Target, a thioredoxin family protein from Cytophagales: MKKASATQPNTALRSAQSAVLLIFFMPANLNTHPHRALLTALAESIQAQFGSHLRVLQIDEVENPDVMSSFGITETPTFVLVKQGVELWRQVGICTEKVLVSLIRQHLTDNK

Starting nanobody (VHH), numbered sequentially along the chain: EVQLVESGGGLVQAGGSLRLSCVASGIDLEDSLLAWYRQPPGNERDWVATIFDSTTVYADSVKGRFTVSRDNAKNTLYLQMNSLEPEDTATYYCWDDFHKIWGQGTLVTVSS

This is the structural model for those sequences.
């Protein structure tokens, strides 16, 4: 996860209210390549749809074992939505873009 | 008893088209993550395309020329290959990720 250059925790000016979608990828090999290609396309589409309201981070299991442990990730892929340092939900296993977008929108509404 | 069977391969001239089919028996392809791979002569098996639900992704080398699709009623995965090049010569395999099975392969030879 990229260290924020802002002065506040989990915040930049607009990012103080921004959410982060973490997508935990499985290790690269012949059998996971279709999943990884699909997940990359999904990440890019969601990032484009939400713009500055959501930062989408792709977390490779092999490259980021400490992040995996920190979130208690035991299965991949897993999607985790975090806002203001609080985990709002997670989804274990691959799912469709429509489902992800719906879940993200549902939890990004300002009704806390 | 559970198997994927590819067909539609053959010899074609550069610039031509072929449609490959992958028919499943003993399992349903519905809602699975499905992929096409190819193995050029003397080389490793390479990923070609993936379909999951309505989302498709392609390797850069085939993007715009190949189209993957699925007919759930016929339990069949397709690969439409257009504008074929000699570099597309390979044995093409289908892969069902959720069921973890490969097809037997179908040979495509593209002559110049």
């Amino acid at each position: 996860m990229k260290k924020a250059s802002a002065t506040q925790p989990n915040t930049a000016l607009r990012s103080a209210q921004s959410a982060v979608l973490l997508i935990f990828f499985m290790p690269a090999n012949l059998n996971t390549h279709p999943h990884r290609a699909l997940l990359t396309a999904l990440a890019e589409s969601i990032q484009a749809q939400f713009g500055s309201h959501l930062r989408v981070l792709q977390i490779d299991e092999v490259e980021n074992p400490d992040v995996m442990s920190s979130f208690g990730i035991t299965e991949t892929p897993t999607f985790v939505l975090v806002k203001q340092g609080v985990e709002l939900w997670r989804q274990v296993g691959i799912c469709t873009e429509k489902v992800l977008v719906s879940l993200i929108r549902q939890h990004l509404t300002d009704n806390k | 008893e559970v198997q994927l069977v590819e067909s539609g391969g053959g010899l074609v001239q550069a610039g031509g088209s072929l449609r490959l089919s992958c028919v499943a028996s003993g399992i349903d392809l519905e809602d699975s993550l499905l992929a096409w791979y190819r193995q050029p002569p003397g080389n490793e098996r390479d990923w070609v395309a993936t379909i999951f639900d309505s989302t498709t992704v392609y390797a850069d080398s085939v993007k715009g020329r190949f189209t993957v699709s699925r007919d759930n009623a016929k339990n069949t995965l397709y690969l439409q290959m257009n504008s074929l090049e000699p570099e597309d010569t390979a044995t093409y395999y289908c892969w069902d990720d959720f069921h973890k099975i490969w097809g037997q392969g179908t040979l495509v030879t593209v002559s110049s």

All structures and binding effects described here are computational predictions, not measurements.

## Trial 1: positions 52 and 53

Scored the F52->Y + D53->T variant; predicted verdict beneficial. In the binder's CDR2, Y52 lies against target L38, I94, C95 and T96 as phenylalanine does, and T53 still touches target T96. Binder L33 gains contact with target P34, while binder D97 stops packing against target H35. Losing the charge beside T96 may help, but the two substitutions cannot be separated here. This variant becomes the current lead.

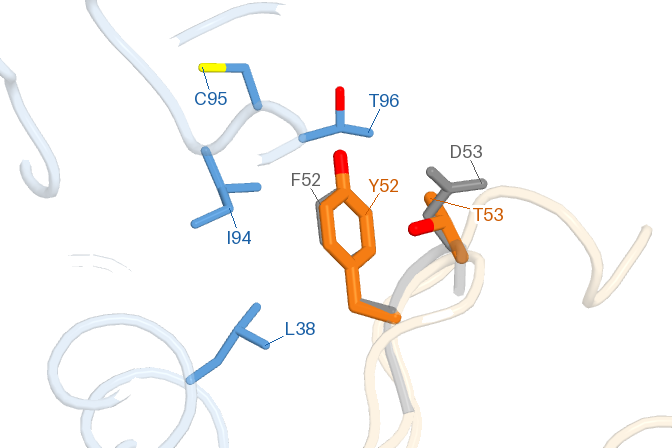
F52->Y + D53->T by target L38, I94, C95 and T96, with old side chains gray, new ones orange and target residues blue. The close-ups each come from a single predicted structure, whose polar contacts are dashed; the text goes by what most predictions agree on, which may be fewer bonds.

## Trial 2: positions 35 and 52

The A35->P + Y52->N variant's predicted affinity drops sharply, and no reliable binding pose emerges. In the current lead, A35 of CDR1 rests against target P34. Proline could distort the binder's backbone there, and the small, polar asparagine could leave the largely nonpolar patch under Y52 uncovered. Neither substitution is kept.

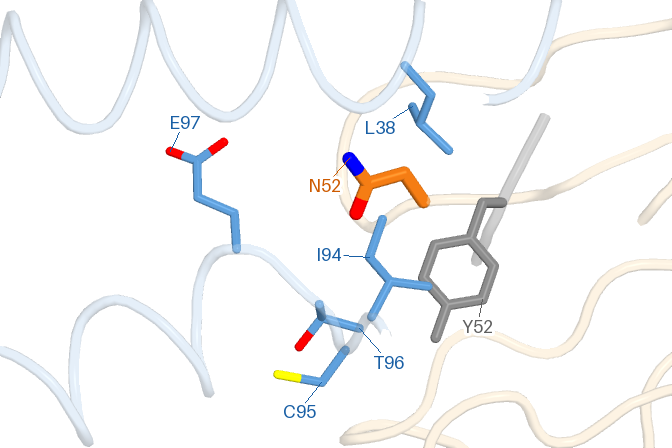
Y52->N with target L38, I94, C95, T96 and E97.

## Trial 3: position 97

D97->Q, compared with the current lead, is predicted to reduce affinity greatly. The CDR3 aspartate hydrogen-bonds to target H35, and with glutamine the complex cannot be modelled with confidence. A short, negatively charged side chain probably suits that histidine better than a longer, neutral amide. D97 stays.

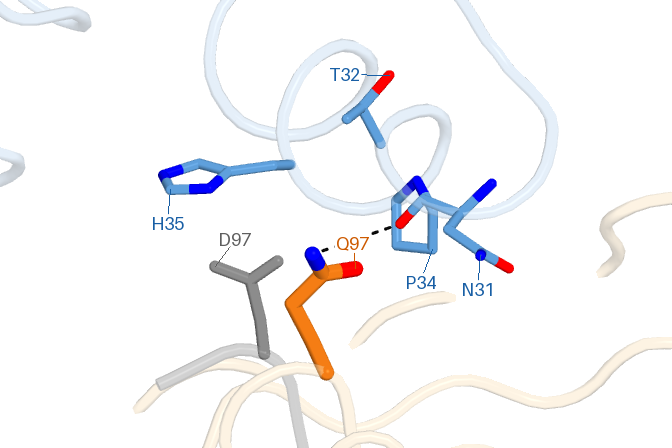
D97->Q with target N31, T32, P34 and H35.

## Trial 4: positions 53 and 99

What T53->H + H99->D does to modelled binding is improve it. H53 touches target T96, as threonine does, and CDR3 position 99 has no stable target contact before or after. The contacts do not explain the gain or show which substitution supplies it. Both carry forward into the current lead.

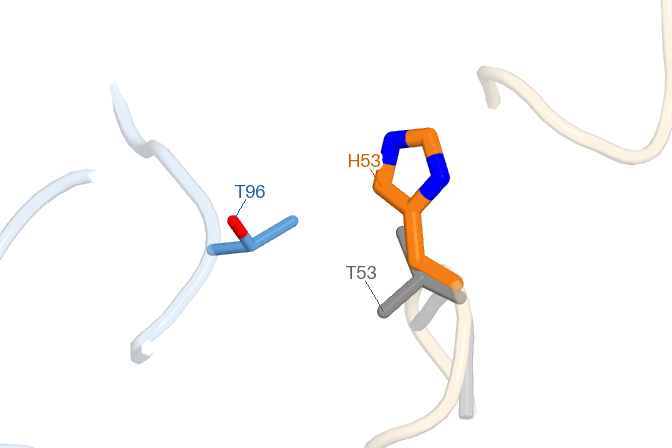
T53->H beside target T96.

## Trial 5: position 52

Scored the Y52->W variant; predicted verdict detrimental. Tryptophan reaches the same target residues as tyrosine: L38, I94, C95 and T96. However, binder T50 loses its hydrogen bond to the backbone of target P34, and binder F98 comes off target I94. The larger ring may push neighboring parts of the interface out of place. Y52 stays.

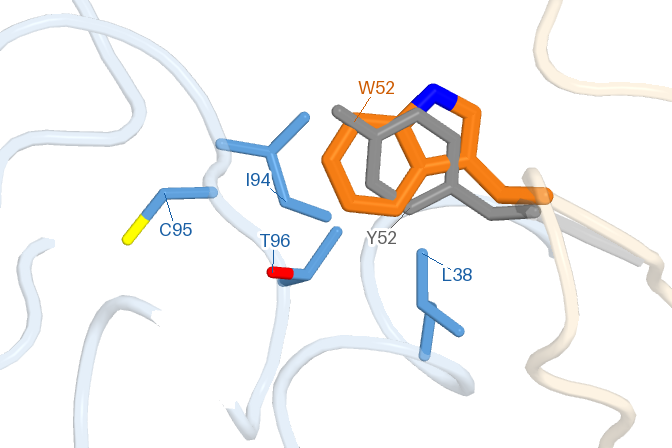
Y52->W against target L38, I94, C95 and T96.

## Trial 6: position 52

The Y52->I variant's computed affinity falls steeply, leaving no dependable pose. Isoleucine is hydrophobic, but it is shorter than tyrosine and branches near the backbone. Spanning target L38 and the I94 to T96 loop seems to take a flat ring. The current lead is unchanged.

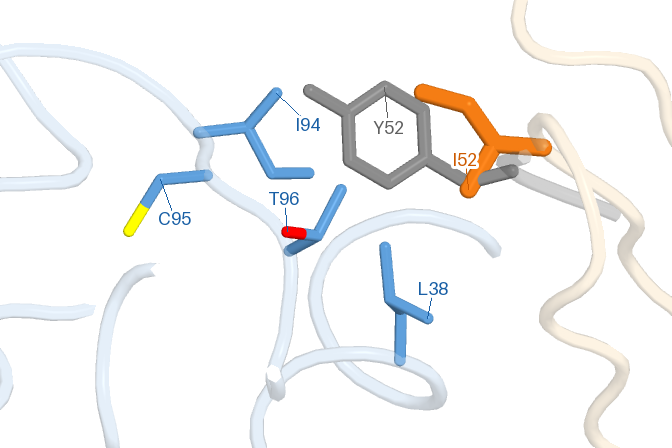
Y52->I with target L38, I94, C95 and T96.

## Trial 7: position 52

Y52->F, compared with the current lead, is predicted to leave affinity about the same. Phenylalanine covers the same four target residues, so the ring appears to matter more than the hydroxyl. This hints that position 53 supplies the gain in trial 1, although the background now differs. Y52 is retained.

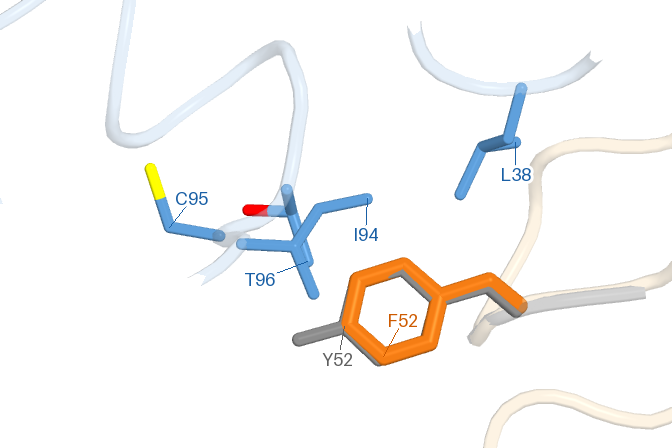
Y52->F against target L38, I94, C95 and T96.

## Trial 8: positions 32 and 53

What S32->I + H53->D does to predicted binding is reduce it. Neither serine nor isoleucine at CDR1 position 32 makes a lasting target contact. D53 still meets target T96, but binder F98 loses target I94. The result agrees with trial 1 in suggesting that aspartate suits position 53 poorly, though I32 could also be responsible. Both are dropped.

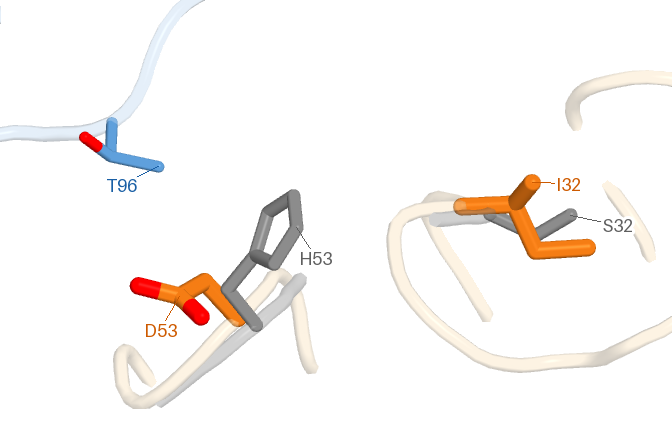
H53->D + S32->I, shown with target T96.

## Trial 9: positions 52 and 98

Scored the Y52->W + F98->L variant; predicted verdict detrimental. W52 keeps tyrosine's four packing partners, but L98 in CDR3 fails to hold phenylalanine's contact with target I94. Binder T50 again loses its hydrogen bond to target P34, while binder V57 picks up target A41. Tryptophan alone is already unfavorable, so the cost of leucine is unclear. Neither is adopted.

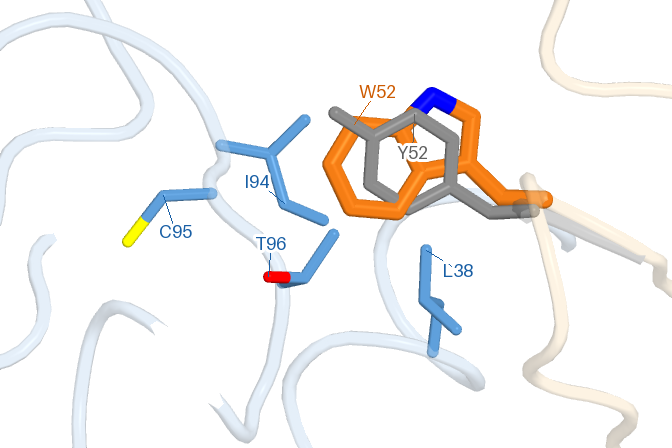
Y52->W with target L38, I94, C95 and T96.

## Trial 10: positions 52 and 98

The Y52->A + F98->G variant's modelled affinity decreases greatly. A52 only grazes target L38, and G98 has no side chain to reach target I94. Binder H53 leaves target T96, and binder W47 leaves target P34. Binder T50 gains contact with target L38 but loses its hydrogen bond. Removing both rings apparently releases the target's I94 to T96 loop. The current lead stands.

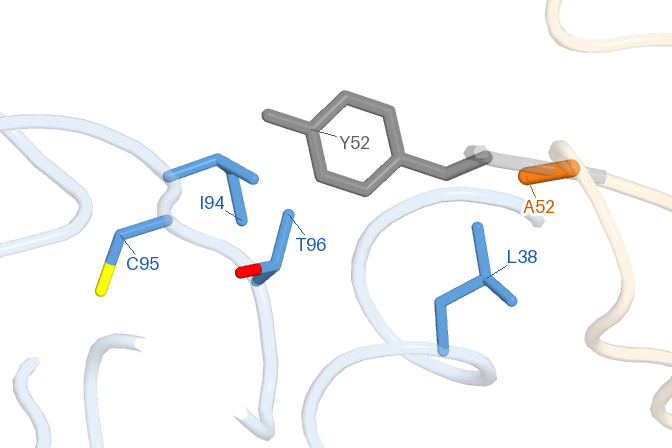
Y52->A with target L38, I94, C95 and T96.

## Trial 11: positions 55 and 97

T55->H + D97->G, compared with the current lead, is predicted to weaken binding severely, with no credible pose. Glycine removes the side chain that packs against and hydrogen-bonds to target H35, which could be enough given trial 3. Histidine may also be too bulky where T55 of CDR2 meets target L38. Both are discarded.

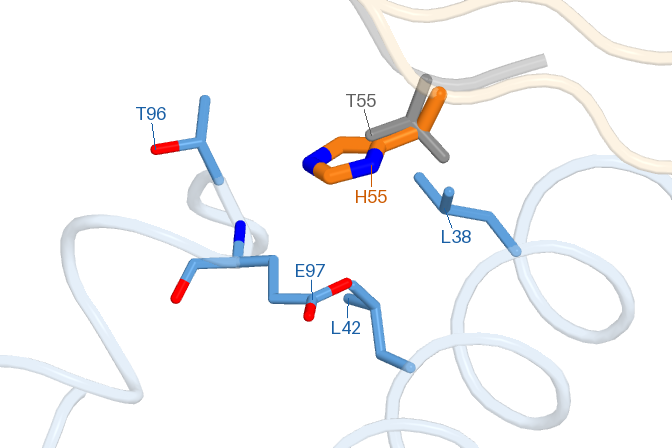
T55->H with target L38, L42, T96 and E97.

## Trial 12: positions 50 and 55

What T50->I + T55->M does to computed binding is reduce it greatly. In CDR2, I50 still packs against target P34 but cannot make threonine's hydrogen bond, and M55 extends beyond target L38 to L42. Binder L33 loses target P34, and binder W95 loses target N31. Two larger side chains may keep the binder from settling against this helical surface. Neither is kept.

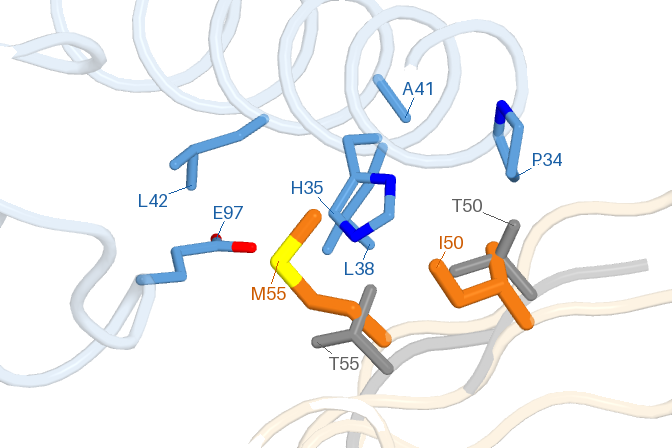
T50->I + T55->M with target P34, H35, L38, A41, L42 and E97.

## Trial 13: positions 95 and 98

Scored the W95->H + F98->L variant; predicted verdict strongly detrimental, with no trustworthy pose. In the current lead, W95 of CDR3 packs against target N31 and hydrogen-bonds to its backbone, while F98 touches target I94. The smaller replacements may fall short of both sites, though their separate effects are unknown. W95 and F98 stay.

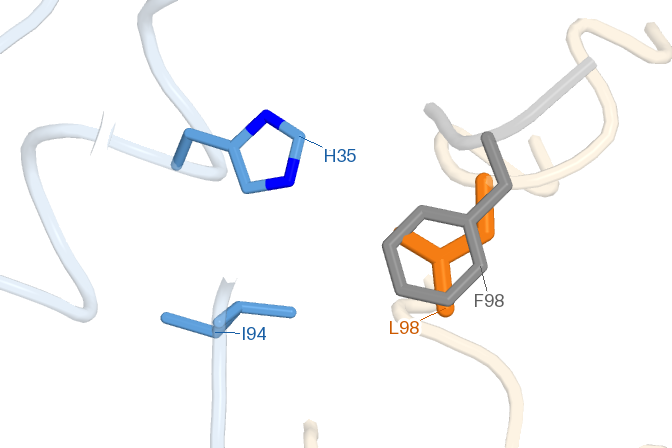
F98->L with target H35 and I94.

## Trial 14: position 50

The T50->V variant's predicted affinity increases. Valine has nearly the shape of threonine, with a methyl in place of the hydroxyl. It gives up the hydrogen bond to the backbone of target P34, keeps the packing there and adds target L38, while binder L33 loses P34. Nonpolar contact at the same size appears to be worth more than that bond, so the bond's loss is unlikely to explain the earlier setbacks by itself. This variant becomes the current lead.

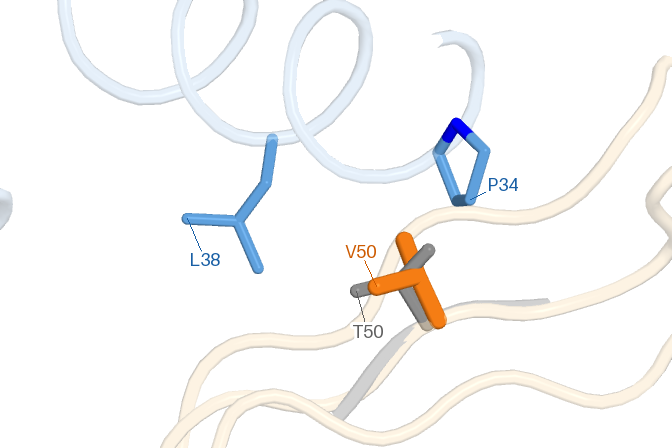
T50->V against target P34 and L38.

## Trial 15: position 52

Y52->I, compared with the current lead, is predicted to reduce affinity drastically, again without a reliable pose. With V50 present, Y52 hydrogen-bonds to the backbone of target I94 as well as packing against its four partners. Isoleucine offers neither the ring nor the hydroxyl, and V50 does not appear to compensate. Y52 stays.

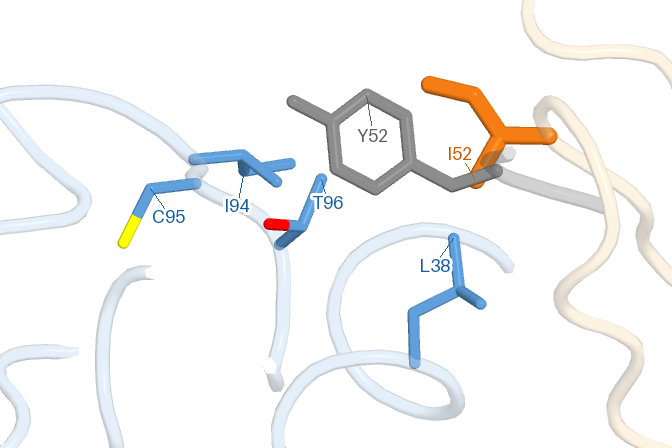
Y52->I beside target L38, I94, C95 and T96.

## Trial 16: positions 33 and 50

What L33->I + V50->I does to modelled binding is weaken it greatly. In CDR1, I33 adds target L38 and I94 to leucine's contact with target H35. I50 adds H35 to valine's partners, and binder D97 also packs against it. But binder A35 loses target P34, and framework Y37 loses both its packing and its backbone hydrogen bond with target L30. Extra bulk near H35 may lever the framework away from the target. Both are dropped.

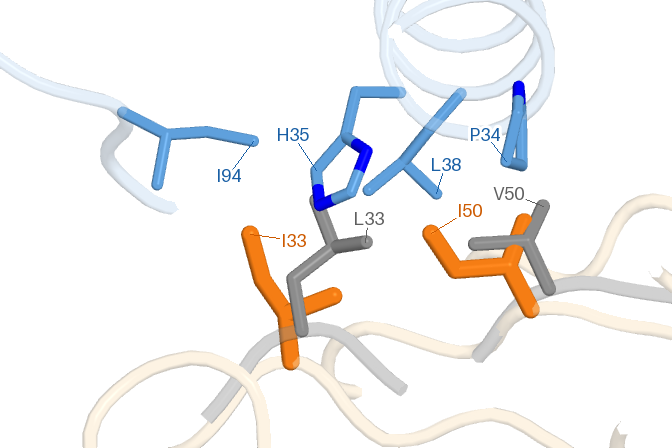
V50->I + L33->I with target P34, H35, L38 and I94.

## Trial 17: positions 33 and 57

Scored the L33->S + V57->L variant; predicted verdict strongly detrimental, and no convincing pose forms. Serine removes the nonpolar side chain resting on target H35, and leucine may crowd the spot where V57 of CDR2 meets target A37 and L38. Either could account for the loss, and neither is adopted.

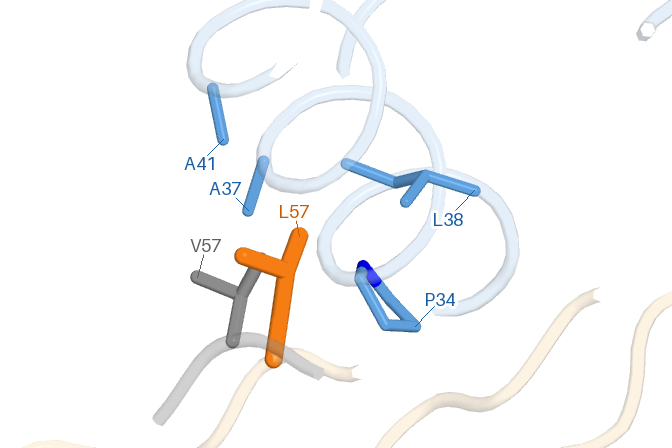
V57->L with target P34, A37, L38 and A41.

## What the target wants

The best design comes from trial 14 and differs from the start by T50->V + F52->Y + D53->H + H99->D. It is predicted to bind far better than the starting nanobody, and its interface is modelled with confidence.

Final sequence: EVQLVESGGGLVQAGGSLRLSCVASGIDLEDSLLAWYRQPPGNERDWVAVIYHSTTVYADSVKGRFTVSRDNAKNTLYLQMNSLEPEDTATYYCWDDFDKIWGQGTLVTVSS

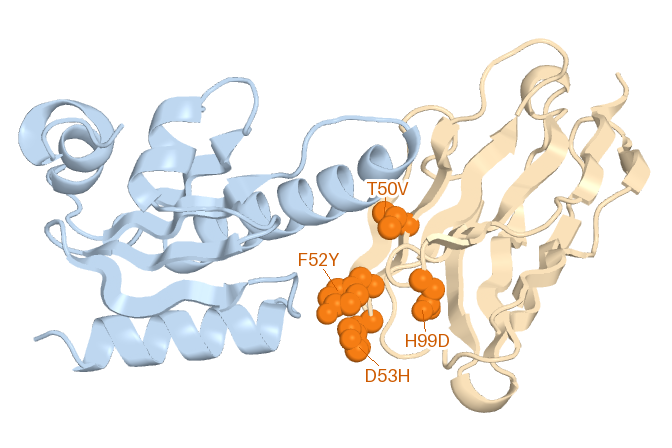
The final complex, with the target pale blue, the binder pale orange and side chains that differ from the start as orange spheres.

The predictions favor tyrosine or phenylalanine at binder position 52, bridging target L38 and the I94 to T96 loop. They favor a compact, nonpolar valine at 50 against target P34 and L38, and aspartate at 97 to hydrogen-bond with target H35. Histidine at 53, beside target T96, and aspartate at 99 are favored as a pair.

Other binder contacts look worth preserving, though none is tested alone. L33 rests on target H35, A35 on target P34, T55 and V57 on target L38, W95 on target N31 and F98 on target I94. In the framework, Y37 holds target L30 and P34, and W47 covers target H33, P34 and A37.

The predictions argue against tryptophan or isoleucine at 52 and glutamine at 97. On weaker evidence from paired substitutions, they also disfavor small residues at 52, aspartate at 53, larger side chains at 50, 55 or 57, and smaller ones at 33, 95, 97 or 98. A close fit appears to count for more than extra contacts, especially when those come at the expense of the framework's hold on target L30.